# Minibinder design review: phage PhiH1 repressor protein

The target is the phage PhiH1 repressor protein, from Natrialbaceae.

Target sequence: MRTHASWMSKNDDRILEYLAHHGPQRALELRSALADRSAALDFRPMYLQKRLEILADAGLVSYDGLKYDVSSRGRAYLAGEFDASTLSRRRSS

Starting minibinder: QLSPEAKKILQKYIKIAKKIVSAQFKDFIKRNPEKGKRLAPYRKGFAREMLEYIAQKLQKKGKSLKEIAAKLKKTVVSLSKYNEKMLKEQ

This is the structural model for those sequences.
Amino acid sequence: MRTHASWMSKNDDRILEYLAHHGPQRALELRSALADRSAALDFRPMYLQKRLEILADAGLVSYDGLKYDVSSRGRAYLAGEFDASTLSRRRSS
Amino acid sequence: QLSPEAKKILQKYIKIAKKIVSAQFKDFIKRNPEKGKRLAPYRKGFAREMLEYIAQKLQKKGKSLKEIAAKLKKTVVSLSKYNEKMLKEQ
Repeated sequence: MRTHASWMSKNDDRILEYLAHHGPQRALELRSALADRSAALDFRPMYLQKRLEILADAGLVSYDGLKYDVSSRGRAYLAGEFDASTLSRRRSS
Repeated sequence: QLSPEAKKILQKYIKIAKKIVSAQFKDFIKRNPEKGKRLAPYRKGFAREMLEYIAQKLQKKGKSLKEIAAKLKKTVVSLSKYNEKMLKEQ
């Protein structure tokens, strides 16, 4: 079972899951793909970008200059093998 | 598919947006080099993607080159305000 950090959103799980299953995505590619899966995942582009940067700063996502992908730490989090609550405290937004 | 004229306008605003991001990150990179160097590419990549998306959407709707340029300019301003807000939170 996954252990959330206090700063994480339920939406972060959906983002990480999609990247883990489908590989690296550009931000607006990911946005479109998530919106296609569910109306509840029809995120505003700037909101998704904010979540991606937060996840990258926490080491759960990587960025290669074009595409975002789930990191090794992100995969461990999804598998319940990494406790995200151990990550540095982040300010609520 | 953007017309050659719309492409030129798009590329102009992409360059402007990237220059603004660089300027906004200048002081932040001095204070926090590792994080600034990591975040700046995210913001530049996102600016390009947003401007491309908007230009393509407006051309598909049949908007004039003047209307496309005006919207891209407004988008650059919005991206700049968003980036400034996010940098204050960092």

All structures and binding outcomes here are computed predictions, with no measurements behind them.

## The target's R26–L28 patch and the binder's tail

E49A on the binder is a probable impairment, and a large one. In the starting design, which is the first baseline, E49 on helix 2 rests against target R26, A27 and L28 and hydrogen-bonds to the backbone of A27 and L28. Alanine only grazes L28 and appears too short to cover this patch.

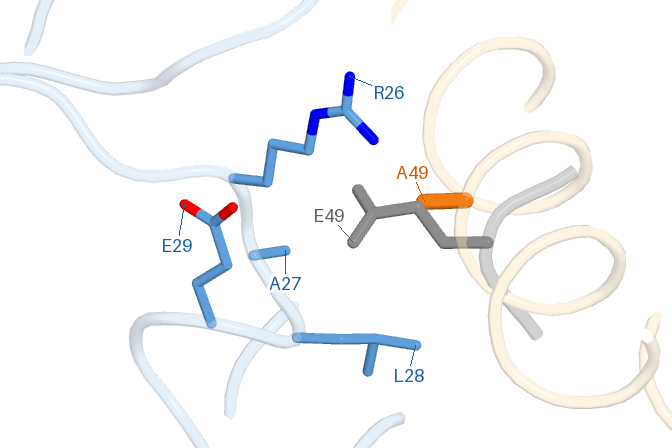
E49A, with the old side chain in gray, the new one in orange, and target R26, A27, L28 and E29 in blue. Each close-up shows one of several predicted models, with close polar atoms joined by dashes; the discussion ignores those that don't recur across predictions.

Applied to the baseline, E89D is predicted to be binding-neutral. Binder E89, at the end of helix 3, has no lasting contact with the target, and aspartate merely brushes target S93. The mutation is not kept.

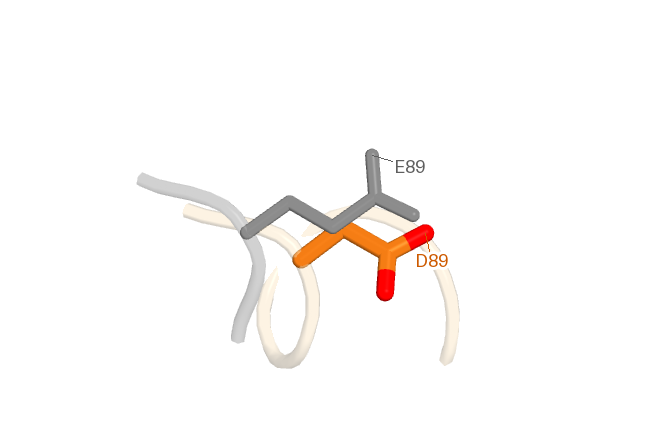
E89D, with no target residue near enough to draw.

## Around target P45 and M46

In the modelled complex, F46Y is an affinity-reducing change. Binder F46 on helix 2 lies against target P45, M46 and Q49, while tyrosine keeps M46 and Q49 but loses P45. The added hydroxyl may be hard to accommodate on this largely nonpolar surface.

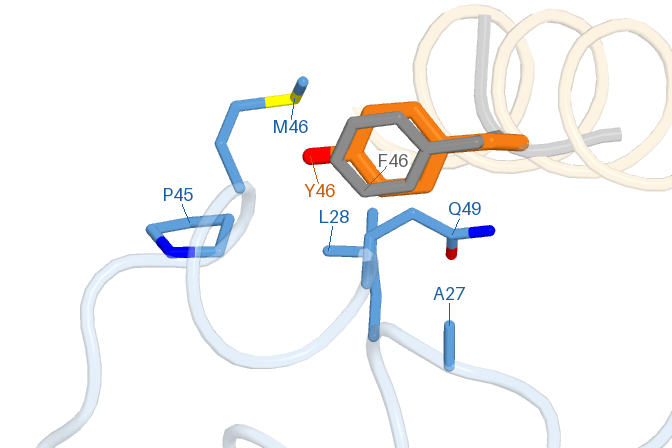
F46Y beside target P45, M46 and Q49.

F46S is predicted to weaken binding greatly. The ring that meets target P45, M46 and Q49 is gone, and the mutant has no reliable placement on the target. A small polar serine presumably cannot replace the hydrophobic surface that phenylalanine buries.

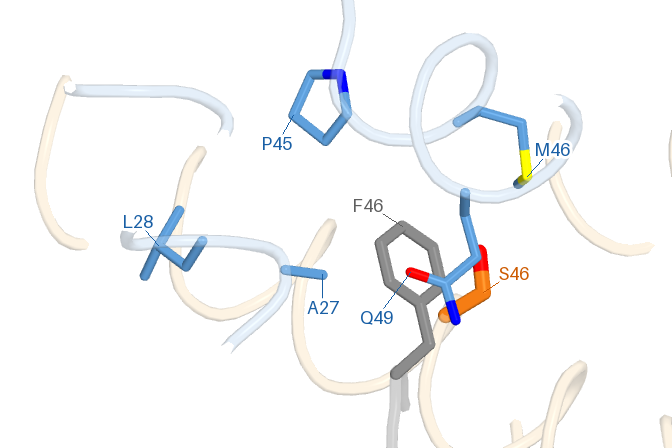
F46S with target A27, L28, P45, M46 and Q49.

F46V is a probable impairment, again a large one. How this mutant docks is uncertain, so there are no new contacts to compare. Valine is nonpolar but short and branched, which suggests that reaching target P45, M46 and Q49 takes the length and flat shape of the ring as well as its hydrophobicity. Binder F46 stays.

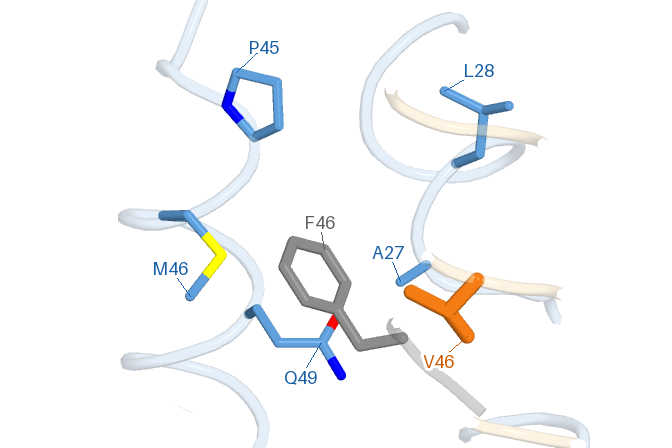
F46V and the target surface around P45, M46 and Q49.

Applied to the baseline, L79E strongly disfavors binding in the prediction. Binder L79 on helix 3 makes only glancing contact with target M46, yet the glutamate mutant finds no dependable binding position. So slight a contact does not explain the loss. One possibility is that a charge here disturbs the packing of the binder's own helices.

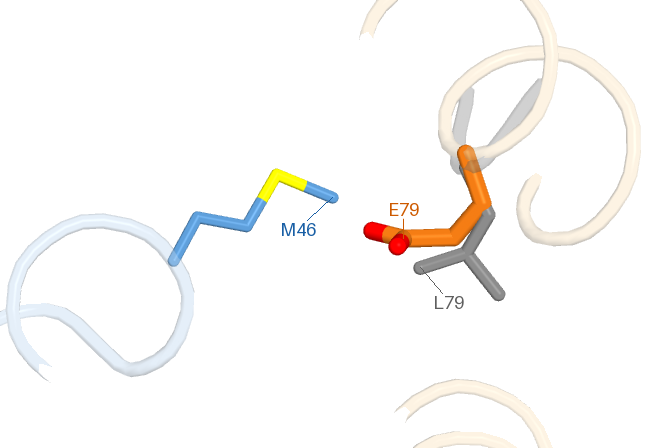
L79E superimposed on the baseline pose, near target M46.

For the modelled complex, M50V is an affinity-reducing change. Binder M50 on helix 2 spans target L28 and P45, whereas valine just reaches L28. The hydrogen bond from binder Y82 to the backbone of target M46 also disappears. Methionine's long, flexible chain likely fills a space that valine leaves open.

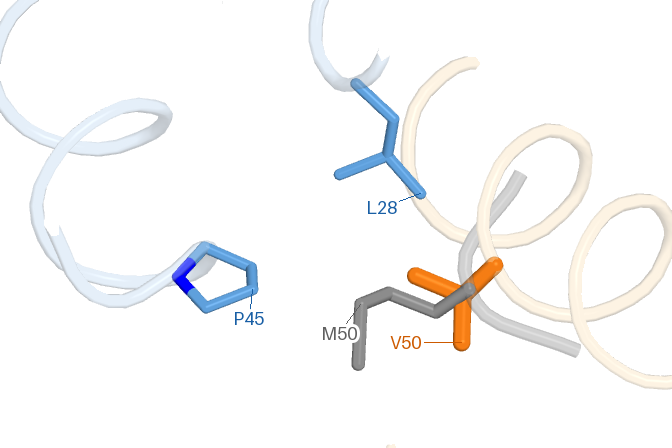
M50V with target L28 and P45.

## The charged face at target K50 and E53

R43N is expected to weaken binding sharply. Binder R43 on helix 2 lies along target E53 and forms a salt bridge with it, while the shorter, neutral asparagine hardly meets it. Elsewhere, binder Y82 trades its hydrogen bond to target M46 for one to E53 and packing against Q49. Binder M50 loses target L28, and binder M86 loses target K50. The missing salt bridge is the likeliest cause, and the starting design remains the baseline.

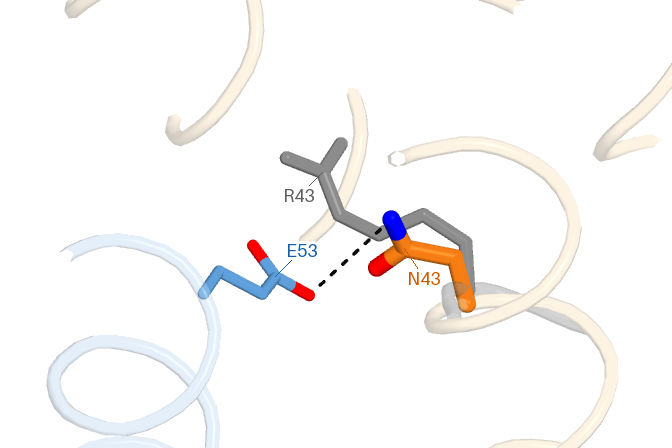
R43N next to target E53.

M86D is a probable improvement. Binder M86 on helix 3 leans on target K50, and aspartate turns that contact into a salt bridge, plausibly a better match for a lysine. Binder L39 also gains packing against target E53. The gain comes even though binder R43 now sits near the like charge of target K50 and binder Y82 loses its hydrogen bond to target M46. M86D joins the baseline.

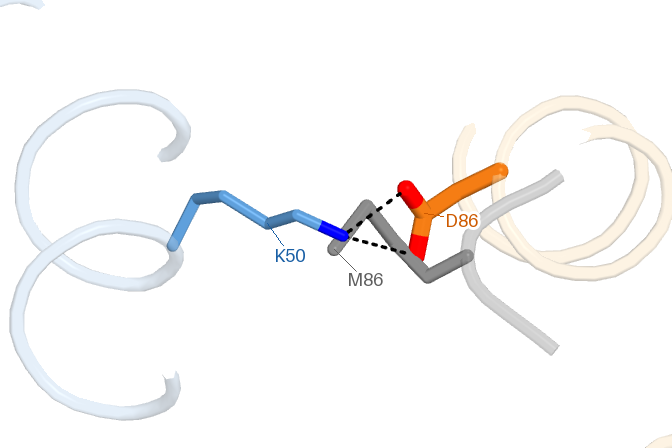
M86D next to target K50.

Applied to this new baseline, R43S is computed to disfavor binding heavily. Serine removes the possible repulsion with target K50, but also the side chain that packs and pairs with target E53, and the mutant cannot be placed with confidence. The pairing seems to be worth much more than the repulsion costs.

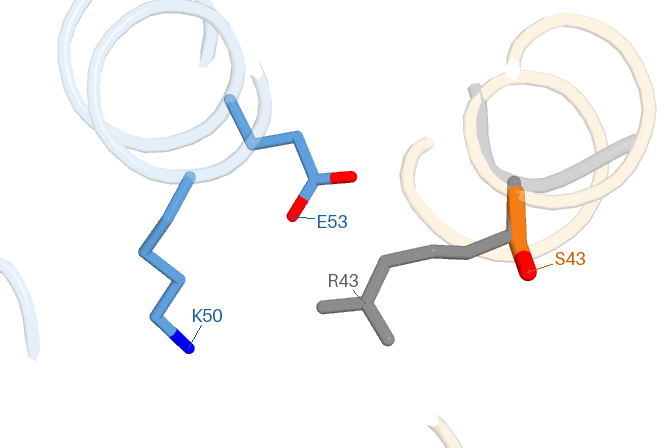
R43S overlaid on the baseline pose, with target K50 and E53.

## Helix 2 contacts and the end of helix 3

In the predicted complex, E49G is a strongly affinity-reducing change. Glycine gives up the packing against target R26, A27 and L28 and the backbone hydrogen bonds, leaving a faint touch on L28. As with alanine, an uncovered patch is the likely problem, and glycine may also loosen the binder's helix.

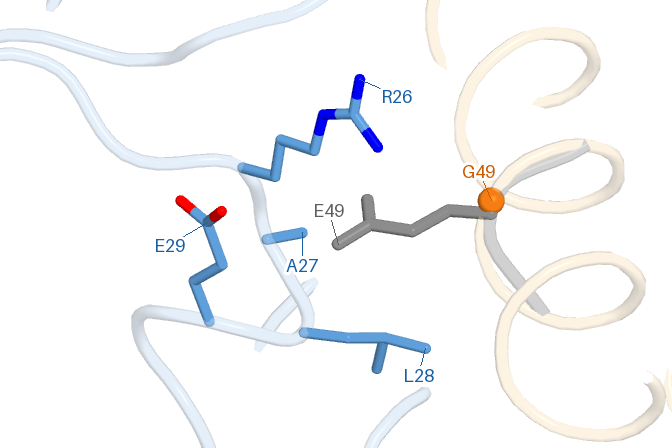
E49G with target R26, A27, L28 and E29.

R43E is predicted to weaken binding severely. The arginine's salt bridge to target E53 is no longer possible, and no trustworthy pose emerges. Glutamate could in principle pair with target K50, but it would also bring a negative charge toward E53. Together with asparagine and serine, it points to a need for a long, positive side chain here.

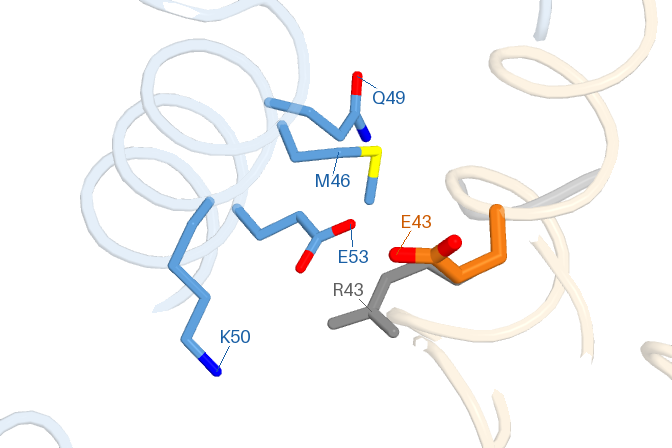
R43E overlaid on the baseline pose, with target M46, Q49, K50 and E53.

E89D, now alongside M86D, is a probable wash. Neither glutamate nor aspartate holds a steady contact with the target, consistent with a position outside the interface. The binder keeps E89.

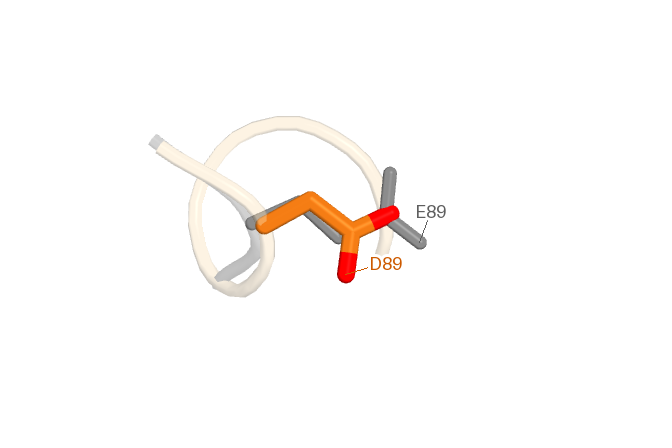
E89D, with no target residue in drawing range.

## Target Y63, M46 and their neighbors

Applied to the baseline, P41L favors binding in the model. Binder P41 on helix 2 only skims target Y63, a strand residue, whereas leucine packs against it. A salt bridge also appears between binder K35 and target D57. Leucine probably offers the aromatic ring more nonpolar surface, and replacing proline may steady the helix. P41L is carried forward with M86D.

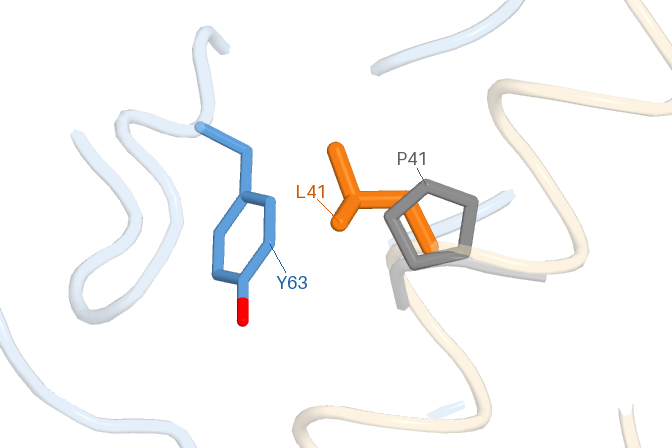
P41L beside target Y63.

For the computed complex, Y82F is an affinity-neutral change. Binder Y82 on helix 3 sits against target M46. Phenylalanine keeps that contact and adds target K50, while binder L79 settles onto M46. The hydroxyl seems dispensable in this baseline, but the extra packing brings no clear benefit, so Y82 stays.

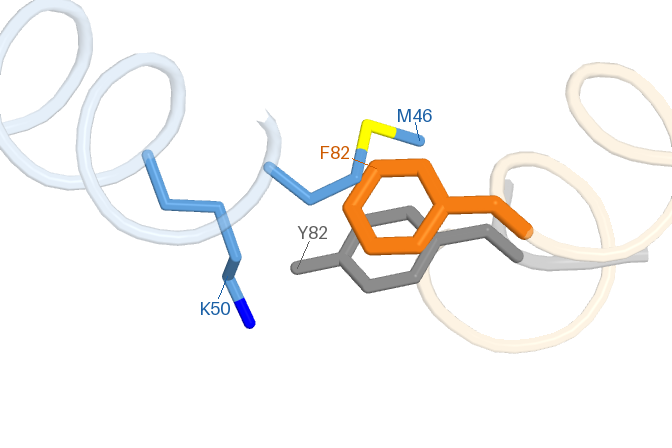
Y82F with target M46 and K50.

Y42W is expected to weaken binding. Binder Y42 on helix 2 nestles against target E53, A56, Y63 and Y68, and its backbone hydrogen-bonds to target Q49. Tryptophan retains the packing and extends it to target D57, but loses the hydrogen bond. The bulkier ring may fit less comfortably despite touching more of the target.

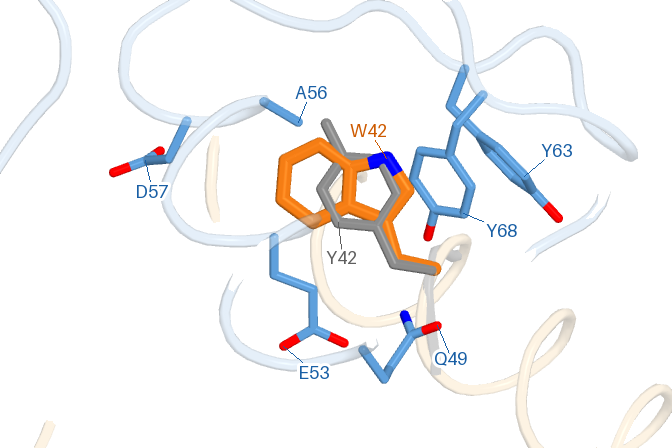
Y42W among target Q49, E53, A56, D57, Y63 and Y68.

Y42R is a probable wash. Arginine packs against the same target residues as tyrosine and adds a salt bridge to target D57. Binder L41 gains contact with target G65, and binder R48 hydrogen-bonds to the G65 backbone. In exchange, the backbone hydrogen bond to target Q49 goes, as does the bridge from binder K35 to D57. Gains and losses appear to cancel, and Y42 is retained.

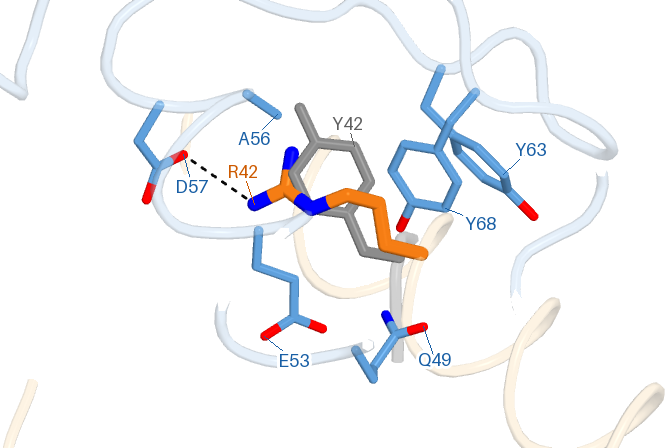
Y42R among target Q49, E53, A56, D57, Y63 and Y68.

## Between target L28 and P45

E49F is predicted to strengthen binding. The binder's glutamate contacts target R26, A27 and L28, with hydrogen bonds to their stretch of backbone. Phenylalanine gives up those bonds and R26, keeps A27 and L28, and reaches target R31, P45 and L48. Set beside alanine and glycine, this suggests that the site rewards being filled, and that a large nonpolar ring does so better than a carboxylate.

The pose also shifts, so the gain may not be wholly local. Binder L41 meets target G65, binder Y53 meets target R31, and binder Y42 hydrogen-bonds to target D57 while leaving Y68. Binder K35 loses its bridge to D57, and binder R43 no longer crowds target K50. E49F is kept.

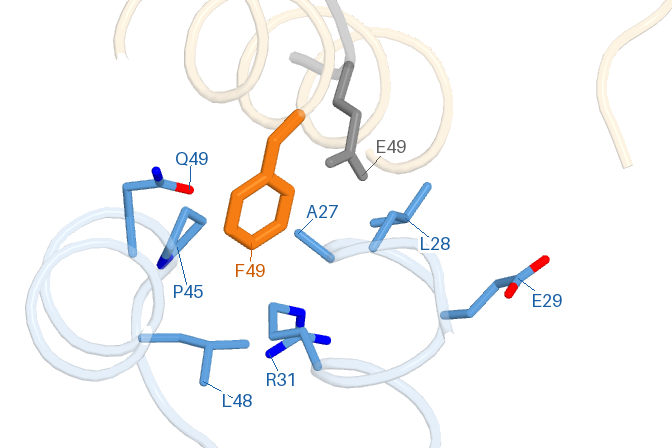
E49F with target A27, L28, R31, P45 and L48.

## The interface as a whole

The best design carries P41L, E49F and M86D. It is predicted to bind far better than the start, and its interface is modelled with confidence.

Final sequence: QLSPEAKKILQKYIKIAKKIVSAQFKDFIKRNPEKGKRLALYRKGFARFMLEYIAQKLQKKGKSLKEIAAKLKKTVVSLSKYNEKDLKEQ

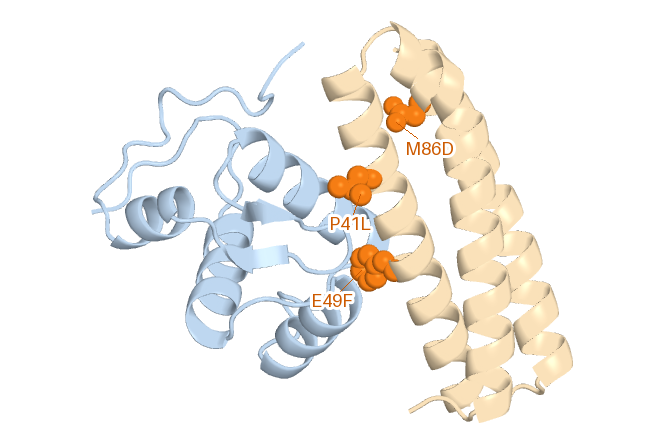
The final complex, with the target in pale blue, the binder in pale orange and the side chains that differ from the start as orange spheres.

The predictions favor an interface carried by binder helix 2, with a nonpolar center. That means phenylalanine at 46 against target P45, M46 and Q49, phenylalanine at 49 between target L28 and P45, and a long methionine at 50 beside P45. Binder Y53 and Y82 flank this center, and phenylalanine serves about equally at 82. Toward target Y63, the predictions prefer leucine to proline at binder position 41, and accept tyrosine or arginine at 42.

Around the center, they favor complementary charges, most clearly binder R43 against target E53. Binder R38 pairs with target D57 and binder E52 with target R26, though no mutant tests either. Aspartate is preferred to methionine at binder position 86, although its bridge to target K50 is not among the final model's contacts.

The binder changes to avoid, by these predictions, are shorter side chains at 46, 49 or 50, a hydroxyl on the ring at 46, tryptophan at 42, a short neutral or an acidic residue at 43, and glutamate at 79.